Interviewer: A cysteine sits in the largely helical site on this target, a DUF222 domain-containing protein from Mycobacteriales. The target's sequence is: MSAVELLGQAQRILNEPRPDGLSSRMAAFLARQALEQLIEQRCERLGAPVAWASTRSKLVVLRSLDSEEAADSAAIAWNRLSSACHVHAFELQPSAAEVRHLCGVVASLLPA

The starting binder is a nanobody, numbered sequentially along its chain: QVQLVESGGGLVQVGGSLRLSCVVSGSVRNILGIGWYRQAPGKRREMVADIDIGDILTYAGSVKGRFTISRDNAKKTSYLQMNNVKPEDTGVYYCRLDWRGTYWGQGTQVTVSS

Here is the predicted structure of the unmutated complex.
Amino acid sequence: MSAVELLGQAQRILNEPRPDGLSSRMAAFLARQALEQLIEQRCERLGAPVAWASTRSKLVVLRSLDSEEAADSAAIAWNRLSSACHVHAFELQPSAAEVRHLCGVVASLLPA
Amino acid sequence: QVQLVESGGGLVQVGGSLRLSCVVSGSVRNILGIGWYRQAPGKRREMVADIDIGDILTYAGSVKGRFTISRDNAKKTSYLQMNNVKPEDTGVYYCRLDWRGTYWGQGTQVTVSS
Repeated sequence: MSAVELLGQAQRILNEPRPDGLSSRMAAFLARQALEQLIEQRCERLGAPVAWASTRSKLVVLRSLDSEEAADSAAIAWNRLSSACHVHAFELQPSAAEVRHLCGVVASLLPA
Repeated sequence: QVQLVESGGGLVQVGGSLRLSCVVSGSVRNILGIGWYRQAPGKRREMVADIDIGDILTYAGSVKGRFTISRDNAKKTSYLQMNNVKPEDTGVYYCRLDWRGTYWGQGTQVTVSS
């Protein structure tokens, strides 16, 4: 599933939230998946194939080969989405507004 | 700086047609979605139609087969074509943009008369 398709699903989930209150967590999972794909794709376009590496290692590569602003935005978004994904069902769920914002940050990394 | 300007609302007879437009201004790229919501008197605002970042269309069940959402990326405009309108379609129609946040237009009144 492409990053665009994942972001579209996340947006639909956020706009039609489930009664159980877990929609923002599901949207965060989809957005993080999209972000990880975009990070890998951008590293590859910059001449550094890193498919075997961790996301954290890919972010280090991205910071060295791309703009620091883009890499730092990706790193912040990834950390925030990872936190949202690991919230247990009975804990306070991430806000829909925060997850929607992070989806927007991920979308900004789509190729032109 | 992001602004949404709706137009095309007005009076329409039952069974008639109306086209709403929403122009998006500002430096907006890679939107998550753009859509139309409506609010009838005494009711909460409800989704009517949406088109997402991947061009997947979603419609409320009450408008499927009668309404069509589309967009023109060159003009930064979303359209809602309303066909075979019914009295229950009366309300204020709002354009909604999901980007790095949620943005709403000021609304345009649609009134369906007998």

How does the binder meet that cysteine?

Designer: Its L32, in CDR1, rests against the cysteine, C103, and the target's Q11. CDR2 lies by the target's V4, L7, G8 and R12, while CDR3 reaches Q11, N15 and the helix from R100 to S108. Both chains have an R100. Every structure here, and every gain, loss or tie, is computed rather than measured. Each trial is compared with the baseline, the best design so far.

Interviewer: The binder's R100 lies against the target's G104 and hydrogen-bonds to S108 and, through its backbone, H101. Where does R100F stand in predicted binding?

Designer: Far behind the baseline, with no reliable pose. Phenylalanine cannot make the side-chain hydrogen bond, and its rigid ring may fit this helix poorly.

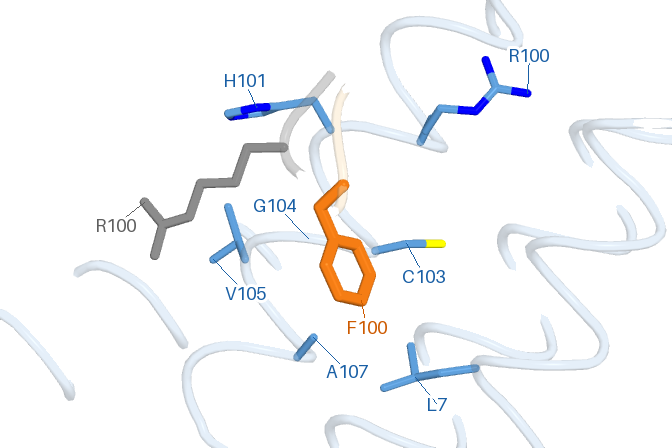
R100F overlaid on the earlier pose near target H101 and G104, with the old side chain gray, the new one orange and target residues blue. Each close-up shows one of several predicted models, with close polar atoms joined by dashes; the discussion ignores those that don't recur across predictions.

Interviewer: The binder's L32 meets Q11 and C103, and its T102, in CDR3, grazes the target's R100. Suppose L32Y/T102Y is present. Is it a poorer binder?

Designer: Yes, a much poorer one by prediction, and its placement is uncertain. Tyrosine may be too large for the leucine's space, though either mutation could be responsible.

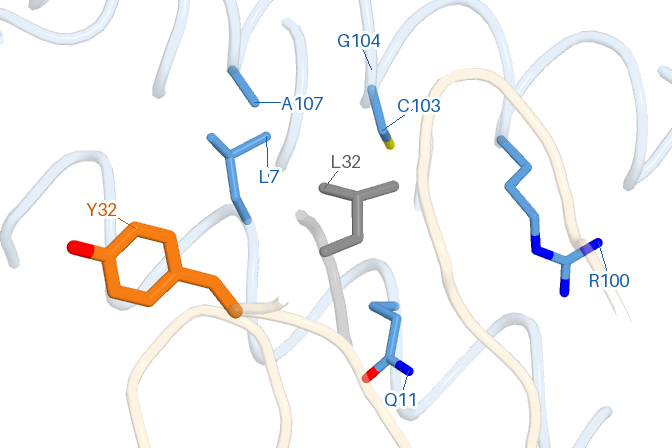
L32Y overlaid on the earlier pose, near target L7, Q11 and C103.

Interviewer: Beside L32, the binder's G33 just brushes Q11. True or false: L32P/G33P costs binding.

Designer: True, the predicted loss is large, and no convincing complex emerges. Consecutive prolines restrict the backbone and probably distort CDR1.

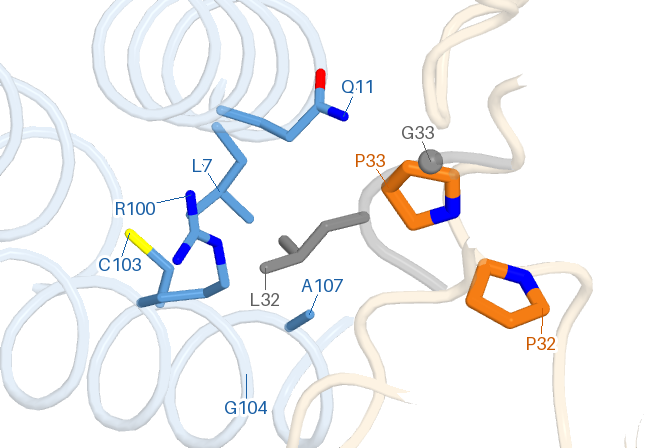
L32P/G33P overlaid on the earlier pose, near target Q11 and C103.

Interviewer: The binder's I56, in CDR2, has only slight contact with R12. Where does I56T stand?

Designer: Ahead in predicted binding, so it joins the baseline. Threonine touches R12 just as lightly, so the contacts don't explain the gain. A polar group may simply suit this charged edge.

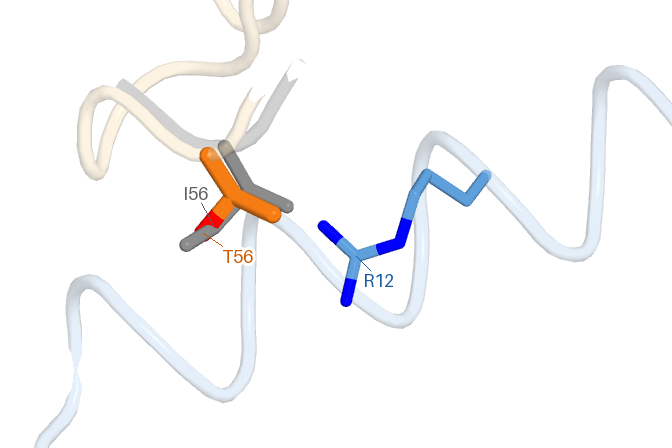
I56T beside target R12.

Interviewer: In CDR1, N30 hydrogen-bonds to the backbone of the target's A107 and nestles against A107 and L110. Suppose it becomes leucine, N30L. Does binding weaken?

Designer: Yes, the prediction is far weaker, without a trustworthy pose. Leucine is similar in size but has no amide, which suggests the hydrogen bond near the helix's end matters.

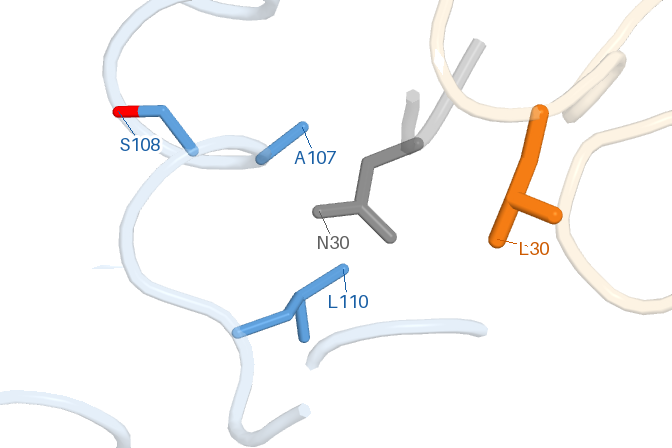
N30L overlaid on the earlier pose, near target A107 and L110.

Interviewer: In CDR2, D52 sits against G8 and forms a salt bridge with R12, while G54 skims V4. True or false: D52Y/G54D costs binding.

Designer: False; it gains a great deal in the prediction, and both mutations are kept. Y52 lies against Q11 and R12. D54 contacts V4 and E5 and takes over the salt bridge, and the binder's T56 now hydrogen-bonds to R12. The pair seems to add contact surface while keeping a partner for the arginine, though neither mutation can be credited alone.

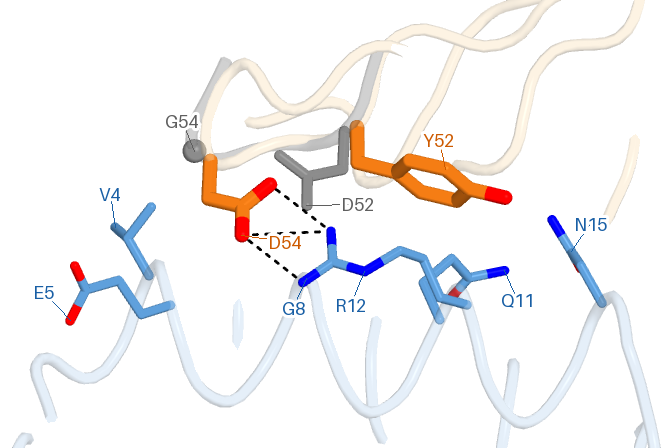
D52Y/G54D with target V4, E5, Q11 and R12.

Interviewer: N30T/D54V replaces the binder's contact with A107 and L110 and its new aspartate by V4, E5 and R12. Where does it stand?

Designer: Far behind the new baseline in predicted binding, with no dependable pose. Threonine may be too short to reach the A107 backbone, and valine cannot form a salt bridge.

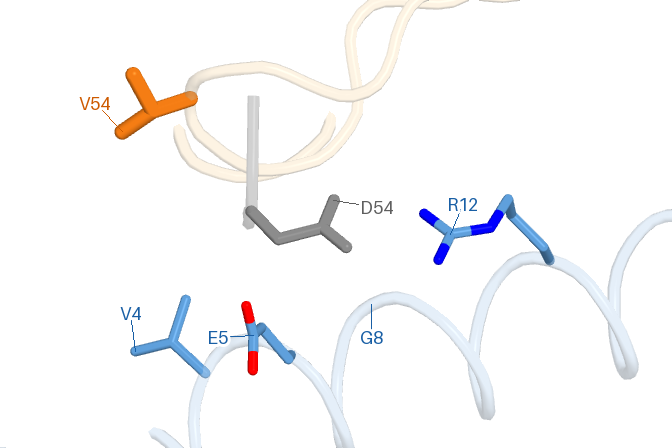
D54V overlaid on the earlier pose, near target V4, E5 and R12.

Interviewer: The binder's R29, in CDR1, lightly touches S108 and L110 through A112, and Y52 covers Q11 and R12. Suppose we have R29F/Y52Q. Is that poorer?

Designer: Yes, far poorer as modelled, and the binder finds no clear position. Losing the ring at 52 could explain it, as could losing a flexible, polar side chain by the target's tail.

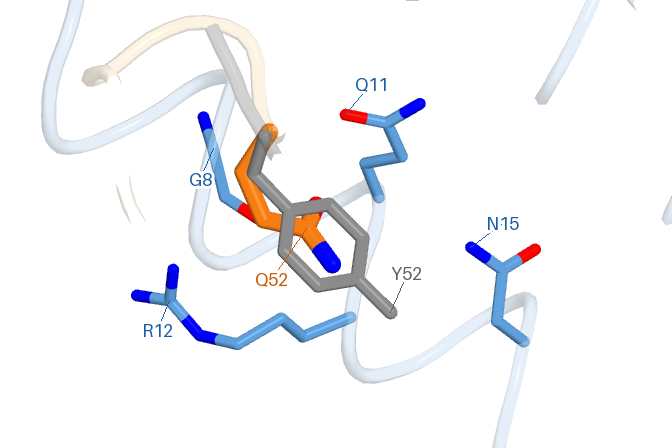
Y52Q near target G8, Q11 and R12.

Interviewer: The binder's T58, in CDR2, grazes R12 and E16, and its R100 rests on G104. True or false: T58D/R100S costs binding.

Designer: True, much of the predicted binding goes. D58 puts a negative charge near E16, and S100 has no stable contact. The binder's W99 moves against G104 and its I53 backbone bonds to Q11, but N30 lets go of A107 and L110. Repulsion and the shorter side chain may both contribute.

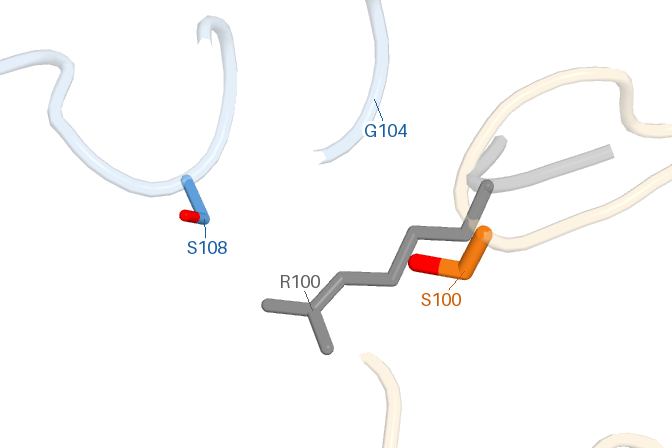
R100S near target G104 and S108.

Interviewer: In this baseline, N30 holds A107 and L110, while L32 touches L7, Q11 and C103. Where does N30G/L32Y stand?

Designer: Far behind, by prediction. Neither new residue keeps a lasting contact. The binder's I53 engages Q11, but its D98 loses a hydrogen bond to N15 and D54 leaves E5. With CDR1 detached, the binder apparently shifts.

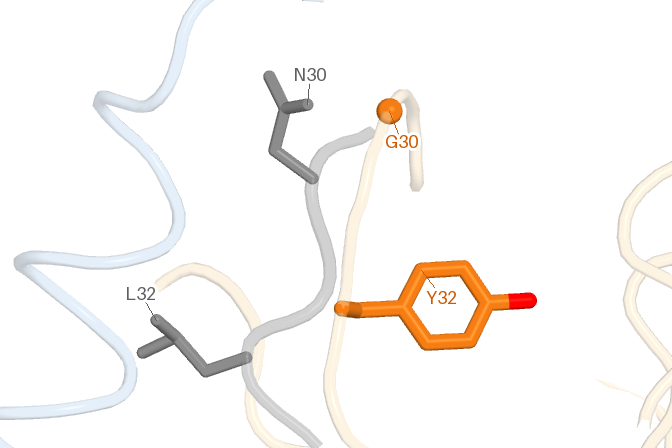
N30G/L32Y with the old binder overlaid on the new pose, where no target residue is close enough to draw.

Interviewer: Suppose L32P comes alone, replacing the leucine against L7, Q11 and C103. Is the binder poorer?

Designer: Yes, much poorer in the prediction. Proline only brushes Q11 and A107, and N30 loses its hold, despite new hydrogen bonds from Y52 to N15 and the I53 backbone to Q11. This mutation is damaging by itself, probably because leucine both fills the space between the helices and positions its loop.

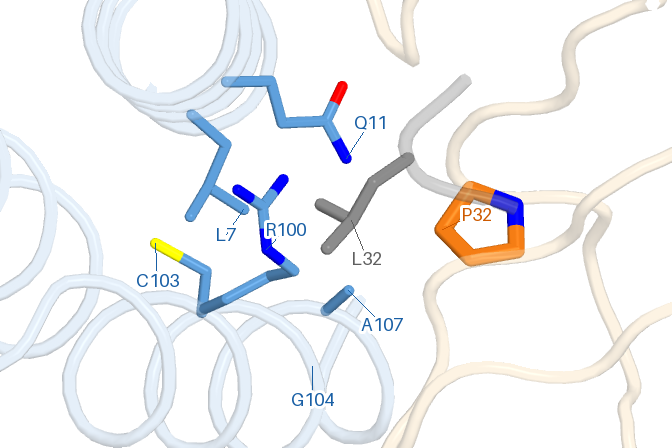
L32P with target L7, Q11, C103 and A107.

Interviewer: Y52 lies along Q11 and R12, and D54 meets V4, E5 and R12. True or false: Y52H/D54Q costs binding.

Designer: True, the computed loss is large. H52 retains only Q11, and Q54 only V4. The L32 backbone gains a bond to Q11, but N30 comes away from the target. A smaller ring and a neutral amide both give up R12, which plausibly loosens the whole fit.

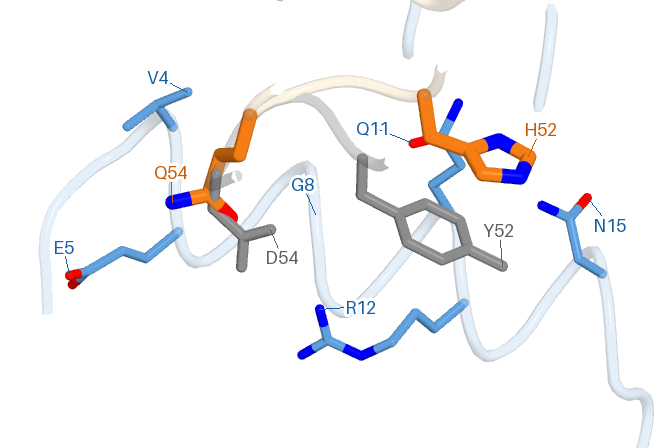
Y52H/D54Q with target V4, E5, Q11 and R12.

Interviewer: T58S changes the binder's threonine at the fringe of R12 and E16. Where does it stand?

Designer: About level in predicted binding, so the baseline stays. S58 hydrogen-bonds to both residues, and the binder's M47 and Y52 also reach E16. However, D54 loses its salt bridge and T56 its packing with R12, so the gains and losses appear to cancel.

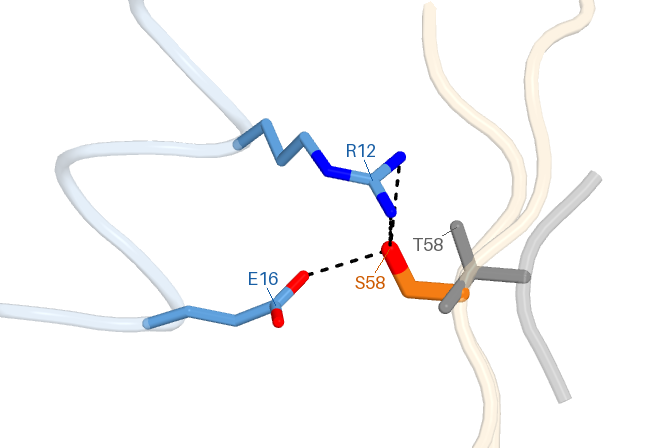
T58S with target R12 and E16.

Interviewer: Suppose Y52D/L57T replaces the ring against Q11 and R12, along with a CDR2 leucine that makes no stable contact. Does binding suffer?

Designer: Yes, heavily, according to the prediction. D52 forms a salt bridge with R12, while T57 stays clear of the target. D54 loses E5, and D98 its bond to N15. Charge pairing seems a poor substitute for the ring here, although L57T could also affect the loop.

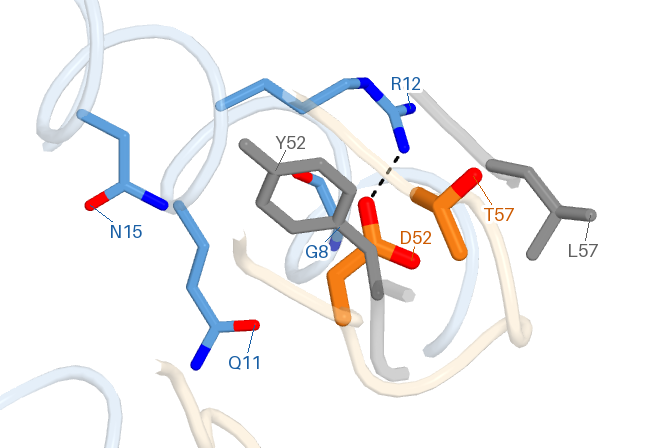
Y52D/L57T near target G8, Q11 and R12.

Interviewer: L32P/D54Y alters the binder's contacts with L7, Q11 and C103, and with V4, E5 and R12. True or false: it costs binding.

Designer: True, predicted binding falls sharply and the pose is unresolved. L32P alone already causes a large drop, so we learn little about tyrosine at 54.

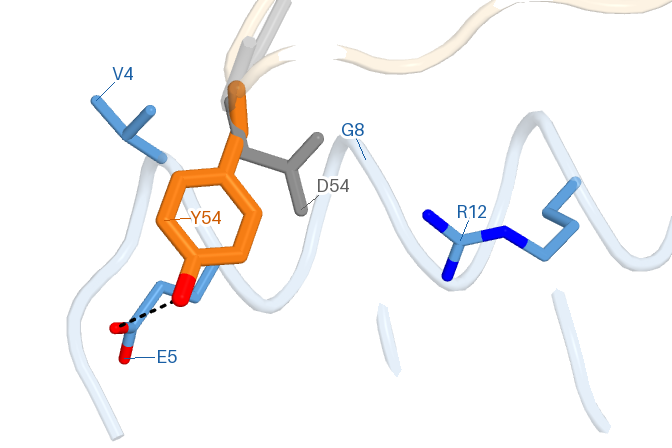
D54Y near target V4, E5 and R12.

Interviewer: Where does N30S/L32F stand, changing the asparagine on A107 and L110 and the leucine on L7, Q11 and C103?

Designer: Far behind the baseline as modelled. S30 makes no lasting contact, and F32 lies against L110 instead. I53 picks up Q11 and L110, but the binder's R96 and D98 both lose their bonds to N15. Serine may be too short and the ring too broad for the original arrangement.

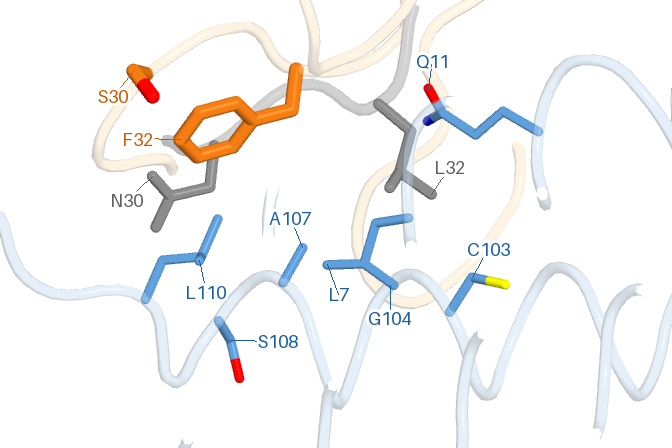
N30S/L32F with target L7, Q11, C103, A107 and L110.

Interviewer: In CDR3, D98 hydrogen-bonds to Q11 and N15 and forms a salt bridge with the target's R100. Suppose L32A/D98N changes it together with the leucine by C103. Is that poorer?

Designer: Yes, the expected binding is far poorer. A32 loses steady contact, N98 only skims Q11, R100, G104 and A107, and N30 detaches. New bonds from the binder's D50 and Y52 to N15 don't compensate. Lost hydrophobic bulk and lost charge are both plausible causes.

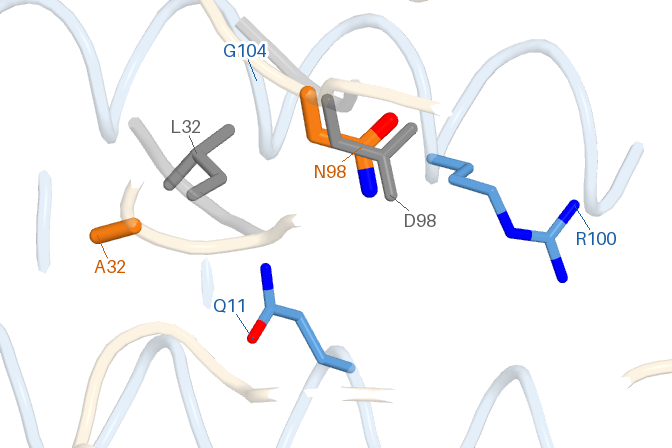
L32A/D98N with the old binder overlaid on the new pose, near target Q11, R100 and G104.

Interviewer: L32Q/R100T replaces the binder's leucine against L7, Q11 and C103 and its arginine against G104. True or false: binding is lost.

Designer: True, the predicted loss is large, with no credible pose. Glutamine brings polarity to a partly hydrophobic patch, and threonine lacks arginine's reach. Either might be enough.

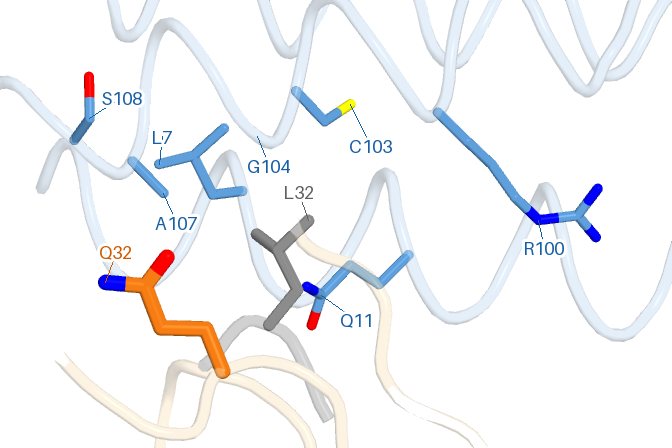
L32Q near target L7, Q11 and C103.

Interviewer: Neither G33 in CDR1 nor W99 in CDR3 makes stable contact with the target in this baseline. Where does G33A/W99L stand?

Designer: Ahead in predicted binding, and both are carried forward. A33 brushes Q11 and N15, while L99 grazes the target's R100 and G104. The binder's R100 gains a backbone-to-backbone hydrogen bond with H101 and contact with V105. Alanine may steady CDR1, or the smaller leucine may let CDR3 settle closer; the trial doesn't separate them.

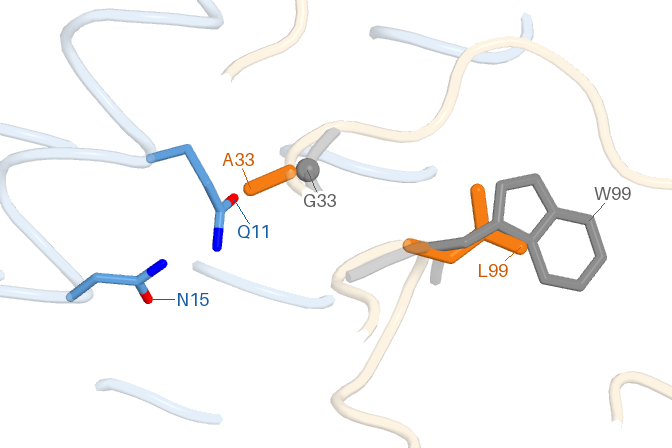
G33A/W99L with target Q11 and N15.

Interviewer: Which design is best overall?

Designer: That one, carrying G33A/D52Y/G54D/I56T/W99L. It is predicted to bind far better than the start, with a confidently modelled interface. Its sequence is: QVQLVESGGGLVQVGGSLRLSCVVSGSVRNILAIGWYRQAPGKRREMVADIYIDDTLTYAGSVKGRFTISRDNAKKTSYLQMNNVKPEDTGVYYCRLDLRGTYWGQGTQVTVSS

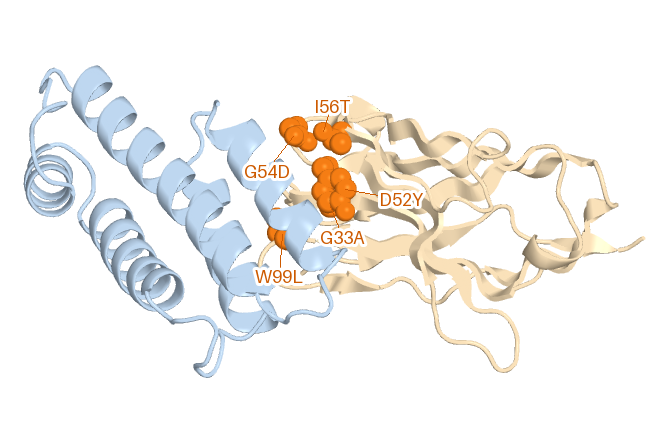
The final complex, with the target pale blue, the binder pale orange and side chains that differ from the start as orange spheres.

Interviewer: What does this target want from a binder?

Designer: The predictions favor keeping N30, whose amide meets the A107 backbone, and L32, a medium-sized hydrophobic side chain against Q11 and C103. They also favor the long, polar arginine at binder position 100, lying along H101, G104 and V105 and bonding to S108. Every variant replacing any of these three falls far behind.

Around them, the best model has I53 against the hydrophobic V4 and L7, R29 bonding to the S108 and L110 backbone, and R96 bonding to N15. The acidic D98 links Q11, N15 and the target's R100.

The predicted gains come from tyrosine at 52 paired with aspartate at 54, a small polar threonine at 56, and alanine at 33 paired with leucine at 99. D54 keeps V4 and E5 in the best model but no longer shows its salt bridge, so that bond may be dispensable.

The predictions argue against proline at 32, leucine at 30 and phenylalanine at 100. With less certainty, since these come in pairs, they also discourage rings at 32, giving up the tyrosine at 52, and placing an acid beside the target's E16.